Client: The target is Regulation of nuclear pre-mRNA domain-containing protein 2.
Target sequence: HSAAGGSLESTLNRKLQNVTNTMDSIQGLSTWCIDNKKYHSVIVRHWIKCLRKSDASHRLNLLYLANDVIQNCKRKNAIVYRTAFAEVLPDAFHSNRAARRTDHASYSCFCGSSGKCGHG
Starting nanobody: QVQLQESGGGLVQPGGSLRLSCAASGRIRSNDLMSWFRQAPGKEREFVATAIGGGDASFYADSVQGRFTVSRDNAKNTVYLQMNSLKPEDTAVYYCAIPRLRPGSGPAAYWGQGTQVTVSS

Folding the sequences together gives this model.
């Protein structure tokens, strides 16, 4: 039996908004995602929604979260996350959703050349 | 510290292909996001592609989706960008980058020196 969907979604949104730029924080949330793998579709949907609203610094936190989940999901019996993230990552029509805000502000967090990663 | 060196750029006709390489040396982690950016004259540097999950997945800008493929060879600490169906608007200096988390400060990245790609008749 799953937790109530609203309670999970409320908890998930709070966790995504609050993950910090430390590997302990990211790995903690990654573990939580893997432990809740039966809700993988909800988790990934909220991840992309949060990423689209985030400034450059927080986008990097969320990218490293996805990175950790994908890297560890086979070993931890959560391989469904590779498929779930593939629906929102590039290399397919739907994977462009993470980059649908294609203006320069959304991508500039990695470049540093503008000095205005995410205009934050 | 990390050093990045791009190679494989050149002059190619529209519709052609090129394969870029980026060799990384120094303290490289399996969980590093290894990414490609590009900068055309007079424009800001823009994201192109990243290998994520140690290379198990990839993420692309809309403008290159379906034409470019990023891959990663973890044994060689090298990331590749296969560029097919090239267009004049792909003309740019292509940069390899590893963005890293910096607790207590903003994000920072290691950058290579770039390799020029020119798509012209």
């Amino acid at each position: 039996h799953s937790a109530a969907g609203g309670s999970l979604e409320s908890t998930l949104n709070r966790k995504l908004q609050n993950v910090t730029n430390t590997m302990d924080s990211i790995q903690g949330l990654s573990t939580w995602c893997i432990d809740n793998k039966k809700y993988h579709s909800v988790i990934v949907r909220h991840w992309i929604k949060c990423l689209r609203k985030s400034d450059a610094s927080h986008r990097l936190n969320l990218l490293y979260l996805a990175n950790d989940v994908i890297q560890n999901c086979k070993r931890k019996n959560a391989i469904v996350y590779r498929t779930a993230f593939a629906e929102v990552l590039p290399d397919a029509f739907h994977s462009n959703r993470a980059a649908r805000r294609t203006d320069h502000a959304s991508y500039s967090c990695f470049c540093g050349s503008s000095g205005k990663c995410g205009h934050g | 510290q990390v050093q990045l060196q791009e190679s494989g750029g050149g002059l190619v006709q529209p519709g052609g292909s090129l394969r870029l390489s980026c060799a990384a040396s120094g303290r490289i982690r399996s969980n590093d996001l290894m990414s490609w950016f590009r900068q055309a004259p007079g424009k800001e540097r823009e994201f192109v592609a990243t290998a994520i999950g140690g290379g198990d997945a990839s993420f692309y800008a809309d403008s290159v989706q379906g034409r470019f493929t990023v891959s990663r060879d973890n044994a060689k600490n090298t990331v590749y960008l296969q560029m097919n169906s090239l267009k004049p608007e792909d003309t740019a200096v292509y940069y390899c980058a590893i963005p890293r988390l910096r607790p207590g400060s903003g994000p920072a990245a290691y950058w290579g020196q770039g390799t020029q790609v020119t798509v012209s008749s």
Every structure here is computed rather than measured, and each edit's effect is likewise inferred from how a structure prediction model scores the interface. Take p.Asn31His/p.Asp32Ala/p.Pro99Tyr first, two edits in CDR1 and one in CDR3. How does that variant rank?

Consultant: It ranks worse than the starting design, which remains the working design. There, Asn31 makes a backbone hydrogen bond to the target's Asn67, Asp32 lightly contacts Tyr64, and Pro99 packs against Leu60 and Phe110 while its backbone bonds to Tyr64. The model finds no trustworthy arrangement for the variant, so its new contacts can't be read. Tyr99 is much bulkier than proline and may crowd the site, but three edits came together and none can be singled out.

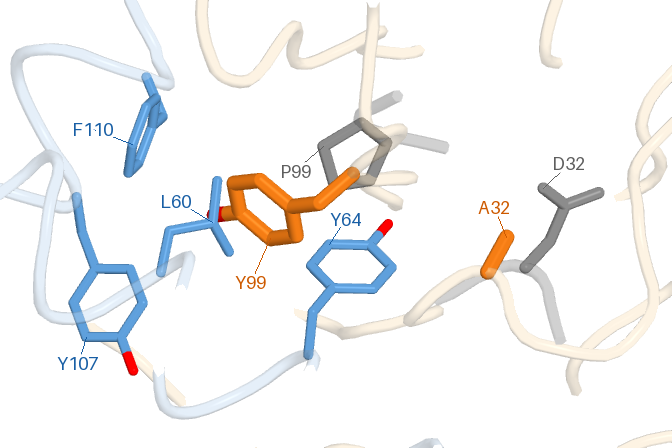
Close-up of p.Asp32Ala and p.Pro99Tyr near target residues Leu60, Tyr64, Tyr107 and Phe110, with old side chains gray, new ones orange and the target blue. Only one of the repeated predictions is pictured each time, with dashes for its possible hydrogen bonds; the text follows the consensus of the predictions, so the two can differ.

Client: What about p.Ser30Asn/p.Leu101Ala, one edit in CDR1 and one in CDR3?

Consultant: This variant also ranks worse, and the working design stands. Ser30 gives a backbone hydrogen bond to the target's Gln71, while Leu101 packs among Asn21, Leu60, Asn61 and Tyr64. The variant's own pose is too uncertain to interpret. Alanine is far smaller than leucine, so lost packing at 101 is a plausible reason, though Asn30 may contribute.

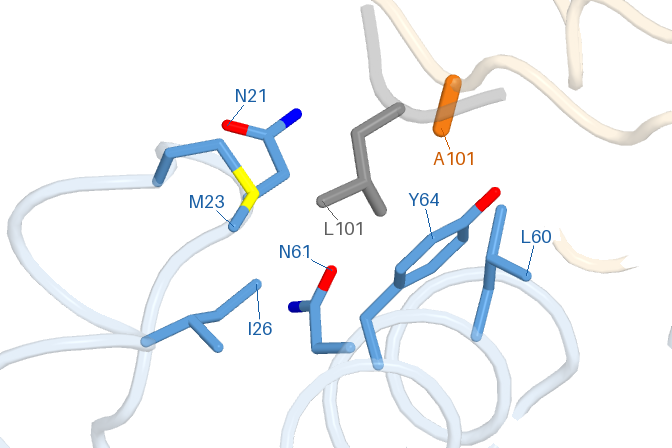
Close-up of p.Leu101Ala, laid onto the earlier design's pose, with target residues Asn21, Met23, Ile26, Leu60, Asn61 and Tyr64.

Client: And p.Phe59Leu/p.Leu101Tyr, which pairs CDR2 with CDR3?

Consultant: Far worse, so neither edit is carried forward. In the working design Phe59 packs on the target's Leu89, and Leu101 sits in the cluster just described. The model gives no dependable pose for the replacements. Leucine lacks the phenylalanine ring and tyrosine is larger and more polar than leucine, so either contact could suffer; the pair doesn't show which matters more.

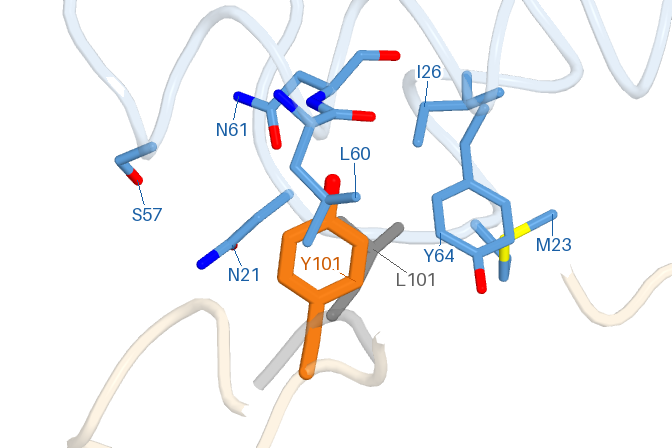
Close-up of p.Leu101Tyr, laid onto the earlier design's pose, with target residues Asn21, Met23, Ile26, Ser57, Leu60, Asn61 and Tyr64.

Client: Consider p.Leu33Tyr/p.Pro107Ser, in CDR1 and CDR3.

Consultant: That variant ranks far worse, leaving the working design unchanged. Leu33 packs on the target's Tyr64 and Asn67 and makes a backbone hydrogen bond to Tyr64; Pro107 packs on Ser57. What replaces these contacts is unclear, since the predicted pose is unreliable. The larger, more polar tyrosine may fit poorly where leucine sat, but Ser107 changes at the same time.

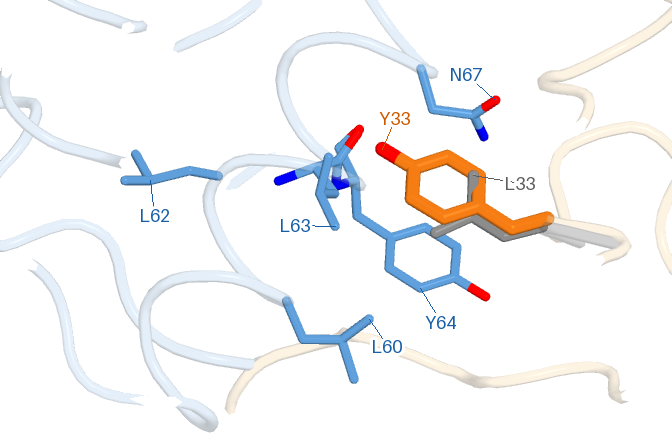
Close-up of p.Leu33Tyr, laid onto the earlier design's pose, with target residues Leu60, Leu62, Leu63, Tyr64 and Asn67.

Client: How does p.Ile52Phe/p.Gly104Lys/p.Pro107Ser fare, with one edit in CDR2 and two in CDR3?

Consultant: It ranks better and becomes the working design, carrying all three edits. Ile52 touched the target's Ala66 and Asn67; Phe52 packs on those two plus Leu63 and Ile70. Lys104 lies lightly against Thr22 and Asp24, where Gly104 only brushed Asn21. Ser107 gives up proline's packing on Ser57 for slight contact with Asn21. The larger aromatic surface at 52 probably helps, but the whole pose differs and the edits aren't separated.

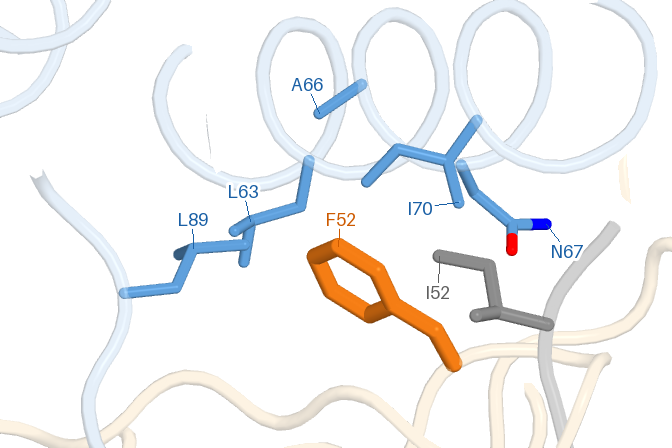
Close-up of p.Ile52Phe with target residues Leu63, Ala66, Asn67, Ile70 and Leu89.

Client: Now p.Gly55Pro/p.Arg102Pro, introducing a proline into CDR2 and another into CDR3.

Consultant: Far worse; the working design keeps Gly55 and Arg102. Gly55 has no steady contact, whereas Pro55 packs on the target's Ala86. Arg102 shares a backbone-to-backbone hydrogen bond with Met23, and Pro102 merely grazes that residue. Proline's backbone has less capacity for hydrogen bonding, a likely part of the loss. The pose also shifts, with CDR1 hydrogen bonds rearranging, so the blame can't be divided.

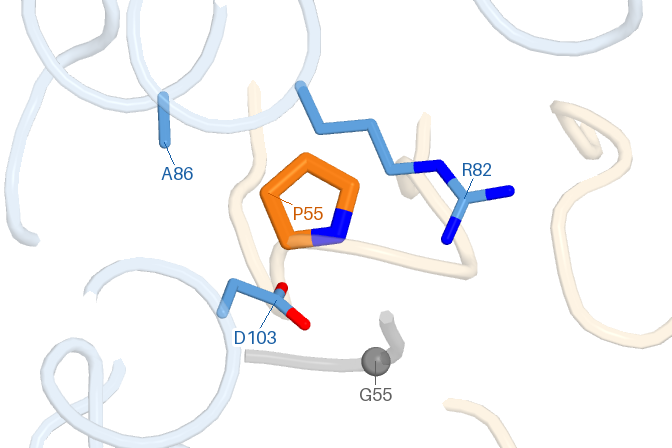
Close-up of p.Gly55Pro, with the old binder laid onto the new pose, and target residues Arg82, Ala86 and Asp103.

Client: Does p.Asp56Ile/p.Ser105His/p.Gly106Leu, one CDR2 edit and two in CDR3, rank better or worse?

Consultant: Far worse, and the working design is retained. Asp56 forms a salt bridge with the target's Arg82; Ile56 only skims Arg82 and Ile70. Ser105's faint contacts with Asn21 and Thr22 disappear with histidine, while Leu106 gains packing on Asn21. Isoleucine has no charge to pair with arginine, which likely hurts, though the CDR3 edits and a shifted pose cloud the picture.

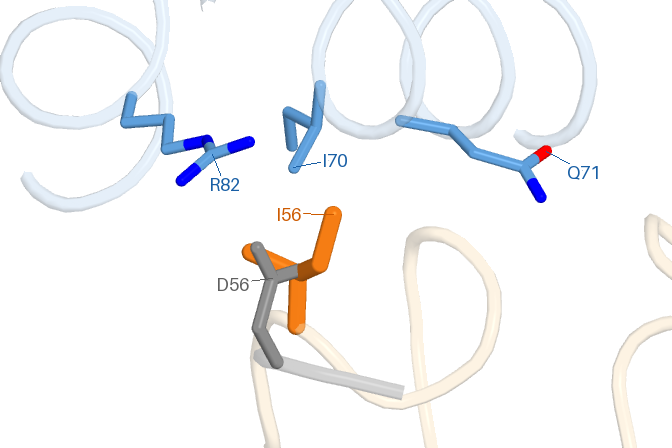
Close-up of p.Asp56Ile, with the old binder laid onto the new pose, and target residues Ile70, Gln71 and Arg82.

Client: Try p.Leu33Ile/p.Arg100Ser, in CDR1 and CDR3.

Consultant: This one ranks far worse, so Leu33 and Arg100 stay. Leu33 now packs on the target's Leu63, Tyr64 and Asn67, and Arg100 makes slight contact with Tyr64. The variant has no pose firm enough to compare. Isoleucine is as greasy as leucine and similar in size, so the contacts don't explain the size of the drop; the lost arginine charge may also play a part.

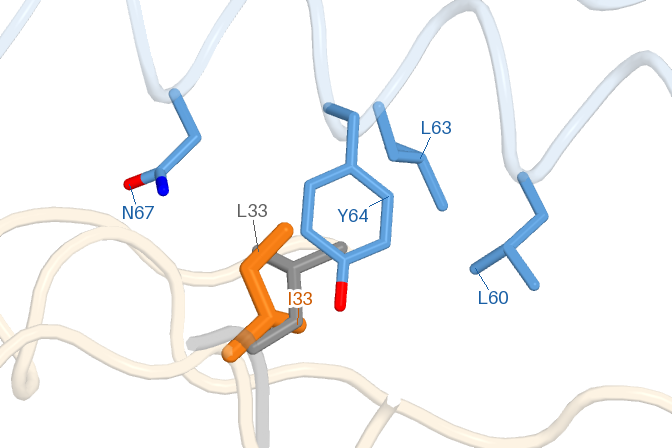
Close-up of p.Leu33Ile, laid onto the earlier design's pose, with target residues Leu60, Leu63, Tyr64 and Asn67.

Client: What happens with p.Ser105Val/p.Ser107Asn, both in CDR3?

Consultant: The variant ranks better, and both edits enter the working design. Val105 keeps the same light touch on the target's Asn21 and Thr22 that Ser105 had. Position 107 changes more: Ser107 barely met Asn21, while Asn107 shares a backbone-to-backbone hydrogen bond with it and adds hydrogen bonds to Asn21 and Tyr64. Asparagine's longer polar side chain probably suits this spot, though the pose shifts and Val105 came along.

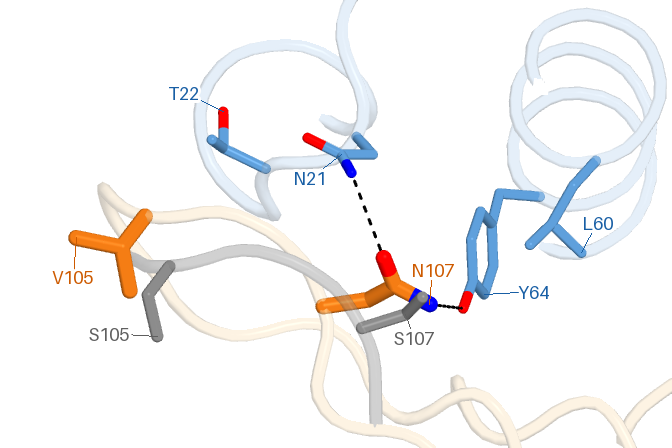
Close-up of p.Ser105Val and p.Ser107Asn with target residues Asn21, Thr22, Leu60 and Tyr64.

Client: And p.Asp32Trp/p.Phe59Tyr/p.Leu101Tyr, one edit in each CDR?

Consultant: It ranks far worse, and none of the three is kept. Asp32 only grazes the target's Asn67, but Phe59 packs on Leu51, Leu63 and Leu89, and Leu101 on Asn21, Thr22, Met23, Ile26 and Tyr64. No reliable contacts emerge for the variant. Tyrosine brings a polar hydroxyl to largely greasy surroundings at both 59 and 101, a possible cost, with bulky Trp32 a further suspect.

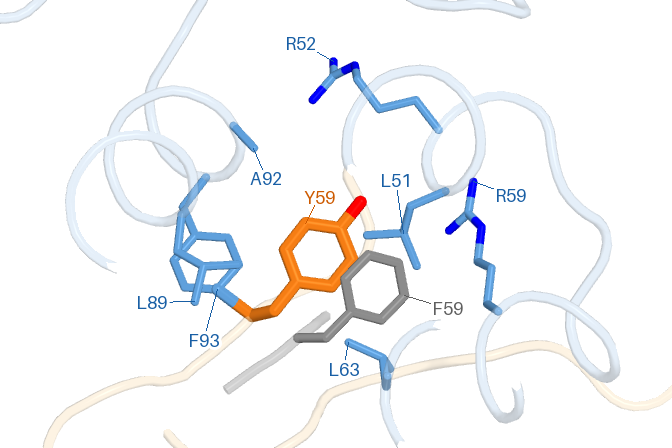
Close-up of p.Phe59Tyr with target residues Leu51, Arg52, Arg59, Leu63, Leu89, Ala92 and Phe93.

Client: Next, p.Gly53Ser/p.Ala57Phe, both in CDR2.

Consultant: Better again, so this variant becomes the working design. Ser53 preserves Gly53's backbone hydrogen bond to the target's Asn67 and adds others to Asn67 and Gln71. Ala57 packed only on Phe93; Phe57 instead covers Ile70, Arg82, Phe85, Ala86 and Leu89. A large aromatic side chain likely makes better use of that mostly greasy patch. The pose shifts as well, and the separate shares of the two edits are unknown.

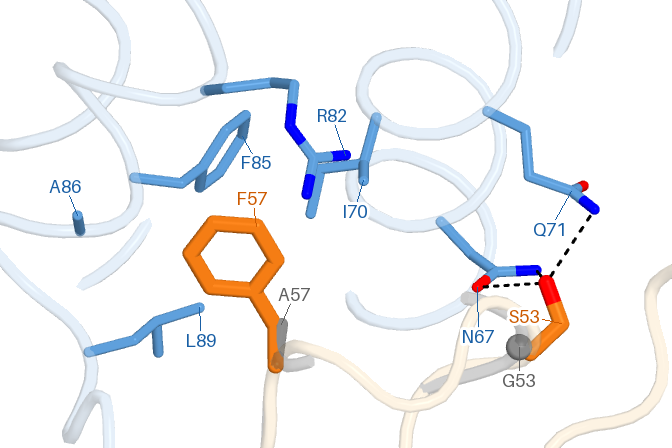
Close-up of p.Gly53Ser and p.Ala57Phe, with the old binder laid onto the new pose, and target residues Asn67, Ile70, Gln71, Arg82, Phe85, Ala86 and Leu89.

Client: Where does p.Leu33Lys/p.Leu101Ser land, with edits in CDR1 and CDR3?

Consultant: Far worse, and both leucines remain in the working design. Leu33 packs on the target's Leu63, Tyr64 and Asn67; Leu101 on Asn21, Leu60 and Tyr64. The model offers no confident replacement for either set. A charged lysine and a small polar serine are both poor substitutes for greasy packing, so each could plausibly contribute.

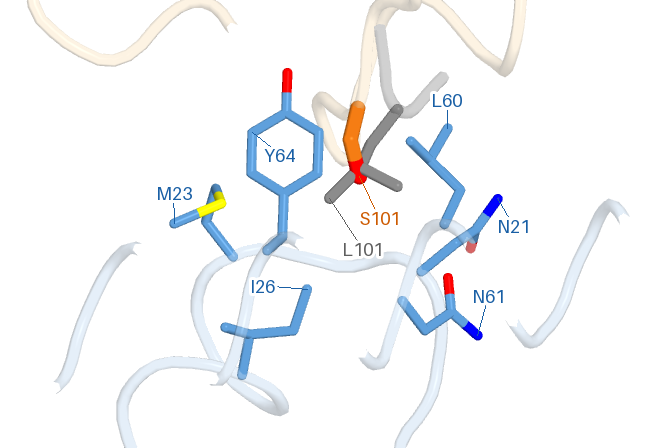
Close-up of p.Leu101Ser, laid onto the earlier design's pose, with target residues Asn21, Met23, Ile26, Leu60, Asn61 and Tyr64.

Client: Then p.Phe52Asn/p.Leu101Phe, spanning CDR2 and CDR3?

Consultant: The ranking falls far below the working design, which stands. Phe52 packs on the target's Leu63, Ala66, Ile70 and Leu89; Asn52 swaps all that for packing and a hydrogen bond at Asn67. Phe101 actually touches more residues than Leu101, adding Met23, Ile26 and Asn61. Losing the greasy surface at 52 probably outweighs this, but the pose shifts and Ser53's hydrogen bonds to Asn67 vanish too.

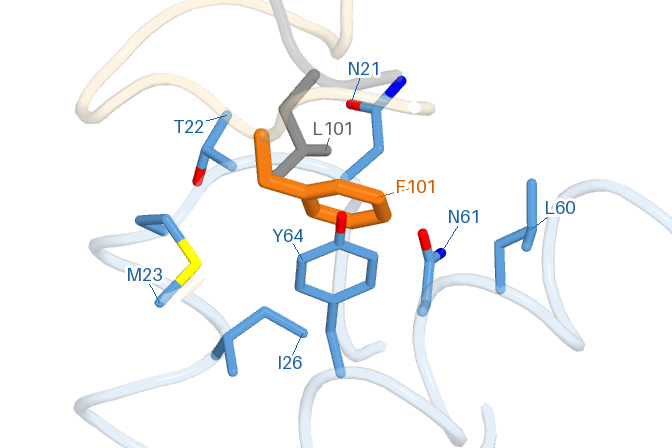
Close-up of p.Leu101Phe with target residues Asn21, Thr22, Met23, Ile26, Leu60, Asn61 and Tyr64.

Client: How about p.Asn31Ser/p.Asp32Glu, neighbors in CDR1?

Consultant: The variant ranks worse, so the working design holds. At the edited positions little changes: residue 31 keeps its backbone hydrogen bond to the target's Asn67, and residue 32 still just touches Tyr64. In the shifted pose, however, Leu101 loses Leu60, and Pro103 loses Asn21 and Thr22. The contacts don't show why these mild swaps would cause that.

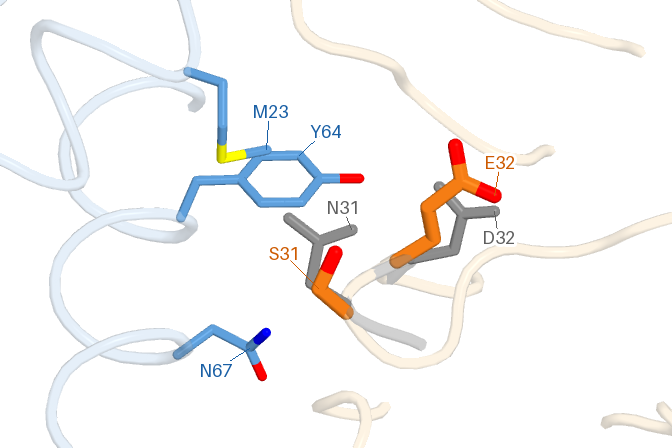
Close-up of p.Asn31Ser and p.Asp32Glu, with the old binder laid onto the new pose, and target residues Met23, Tyr64 and Asn67.

Client: And p.Ser53Leu/p.Leu101Val, in CDR2 and CDR3?

Consultant: Far worse; Ser53 and Leu101 are kept. Ser53's hydrogen bonds to the target's Asn67 and Gln71 give way to Leu53 packing on Ile70, Ala86 and Phe110. Val101 barely reaches Met23 and Gln27, losing leucine's packing on Asn21, Leu60 and Tyr64. Leucine's side chain can't hydrogen-bond and valine is smaller, so both may cost something. The shifted pose also loses the Asp56 salt bridge with Arg82.

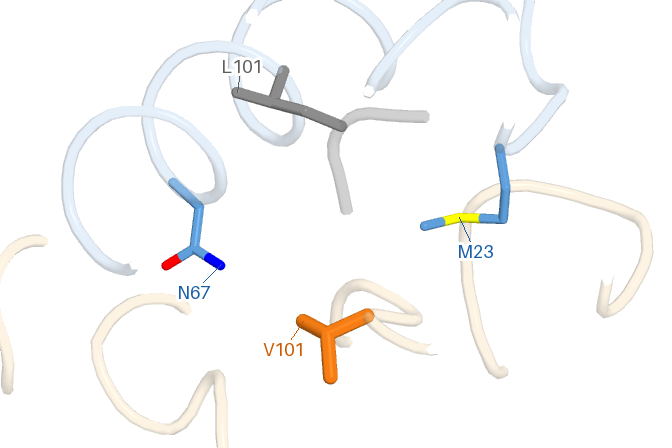
Close-up of p.Leu101Val, with the old binder laid onto the new pose, and target residues Met23 and Asn67.

Client: Which design ends up best overall?

Consultant: The working design that gained p.Gly53Ser/p.Ala57Phe. Relative to the start it carries p.Ile52Phe/p.Gly53Ser/p.Ala57Phe/p.Gly104Lys/p.Ser105Val/p.Pro107Asn, and it ranks far better.
Best design: QVQLQESGGGLVQPGGSLRLSCAASGRIRSNDLMSWFRQAPGKEREFVATAFSGGDFSFYADSVQGRFTVSRDNAKNTVYLQMNSLKPEDTAVYYCAIPRLRPKVGNAAYWGQGTQVTVSS

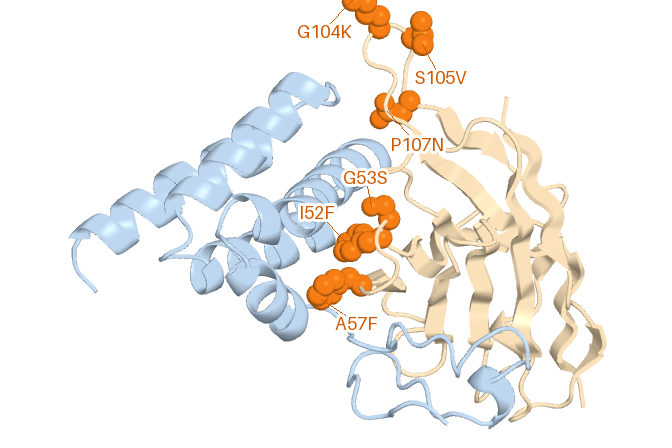
The whole final complex, with the target pale blue, the binder pale orange and the side chains that differ from the start as orange spheres.

Client: So what does this target want from a binder?

Consultant: The predictions favor greasy side chains over the target's helical surface, framed by a few polar contacts. In CDR2, they favor phenylalanine at 52 and 57, spread across Leu63, Ala66, Ile70, Phe85, Ala86 and Leu89, and at 59, against Ile48, Leu51 and Leu63. Asp56 should keep its negative charge for Arg82, and a small polar serine suits 53, beside Asn67 and Gln71.

Leucine is favored at 33, by Leu63, Tyr64 and Asn67, and at 101, by Asn21, Leu60 and Tyr64. Every replacement tried at either position ranks worse, whether smaller, larger or polar, though always alongside another edit. Asparagine at 107 looks useful for hydrogen bonds to the target's Asn21.

What to avoid, on this evidence, is polar or shrunken side chains in the greasy contacts, loss of charge at 56, and proline at 55 or 102, where the two were only tested together. CDR1 residues 31 and 32 also seem best left alone, even though their contacts don't fully say why. Extra contacts are no guarantee either: Phe101 gains several in a variant that ranks far worse.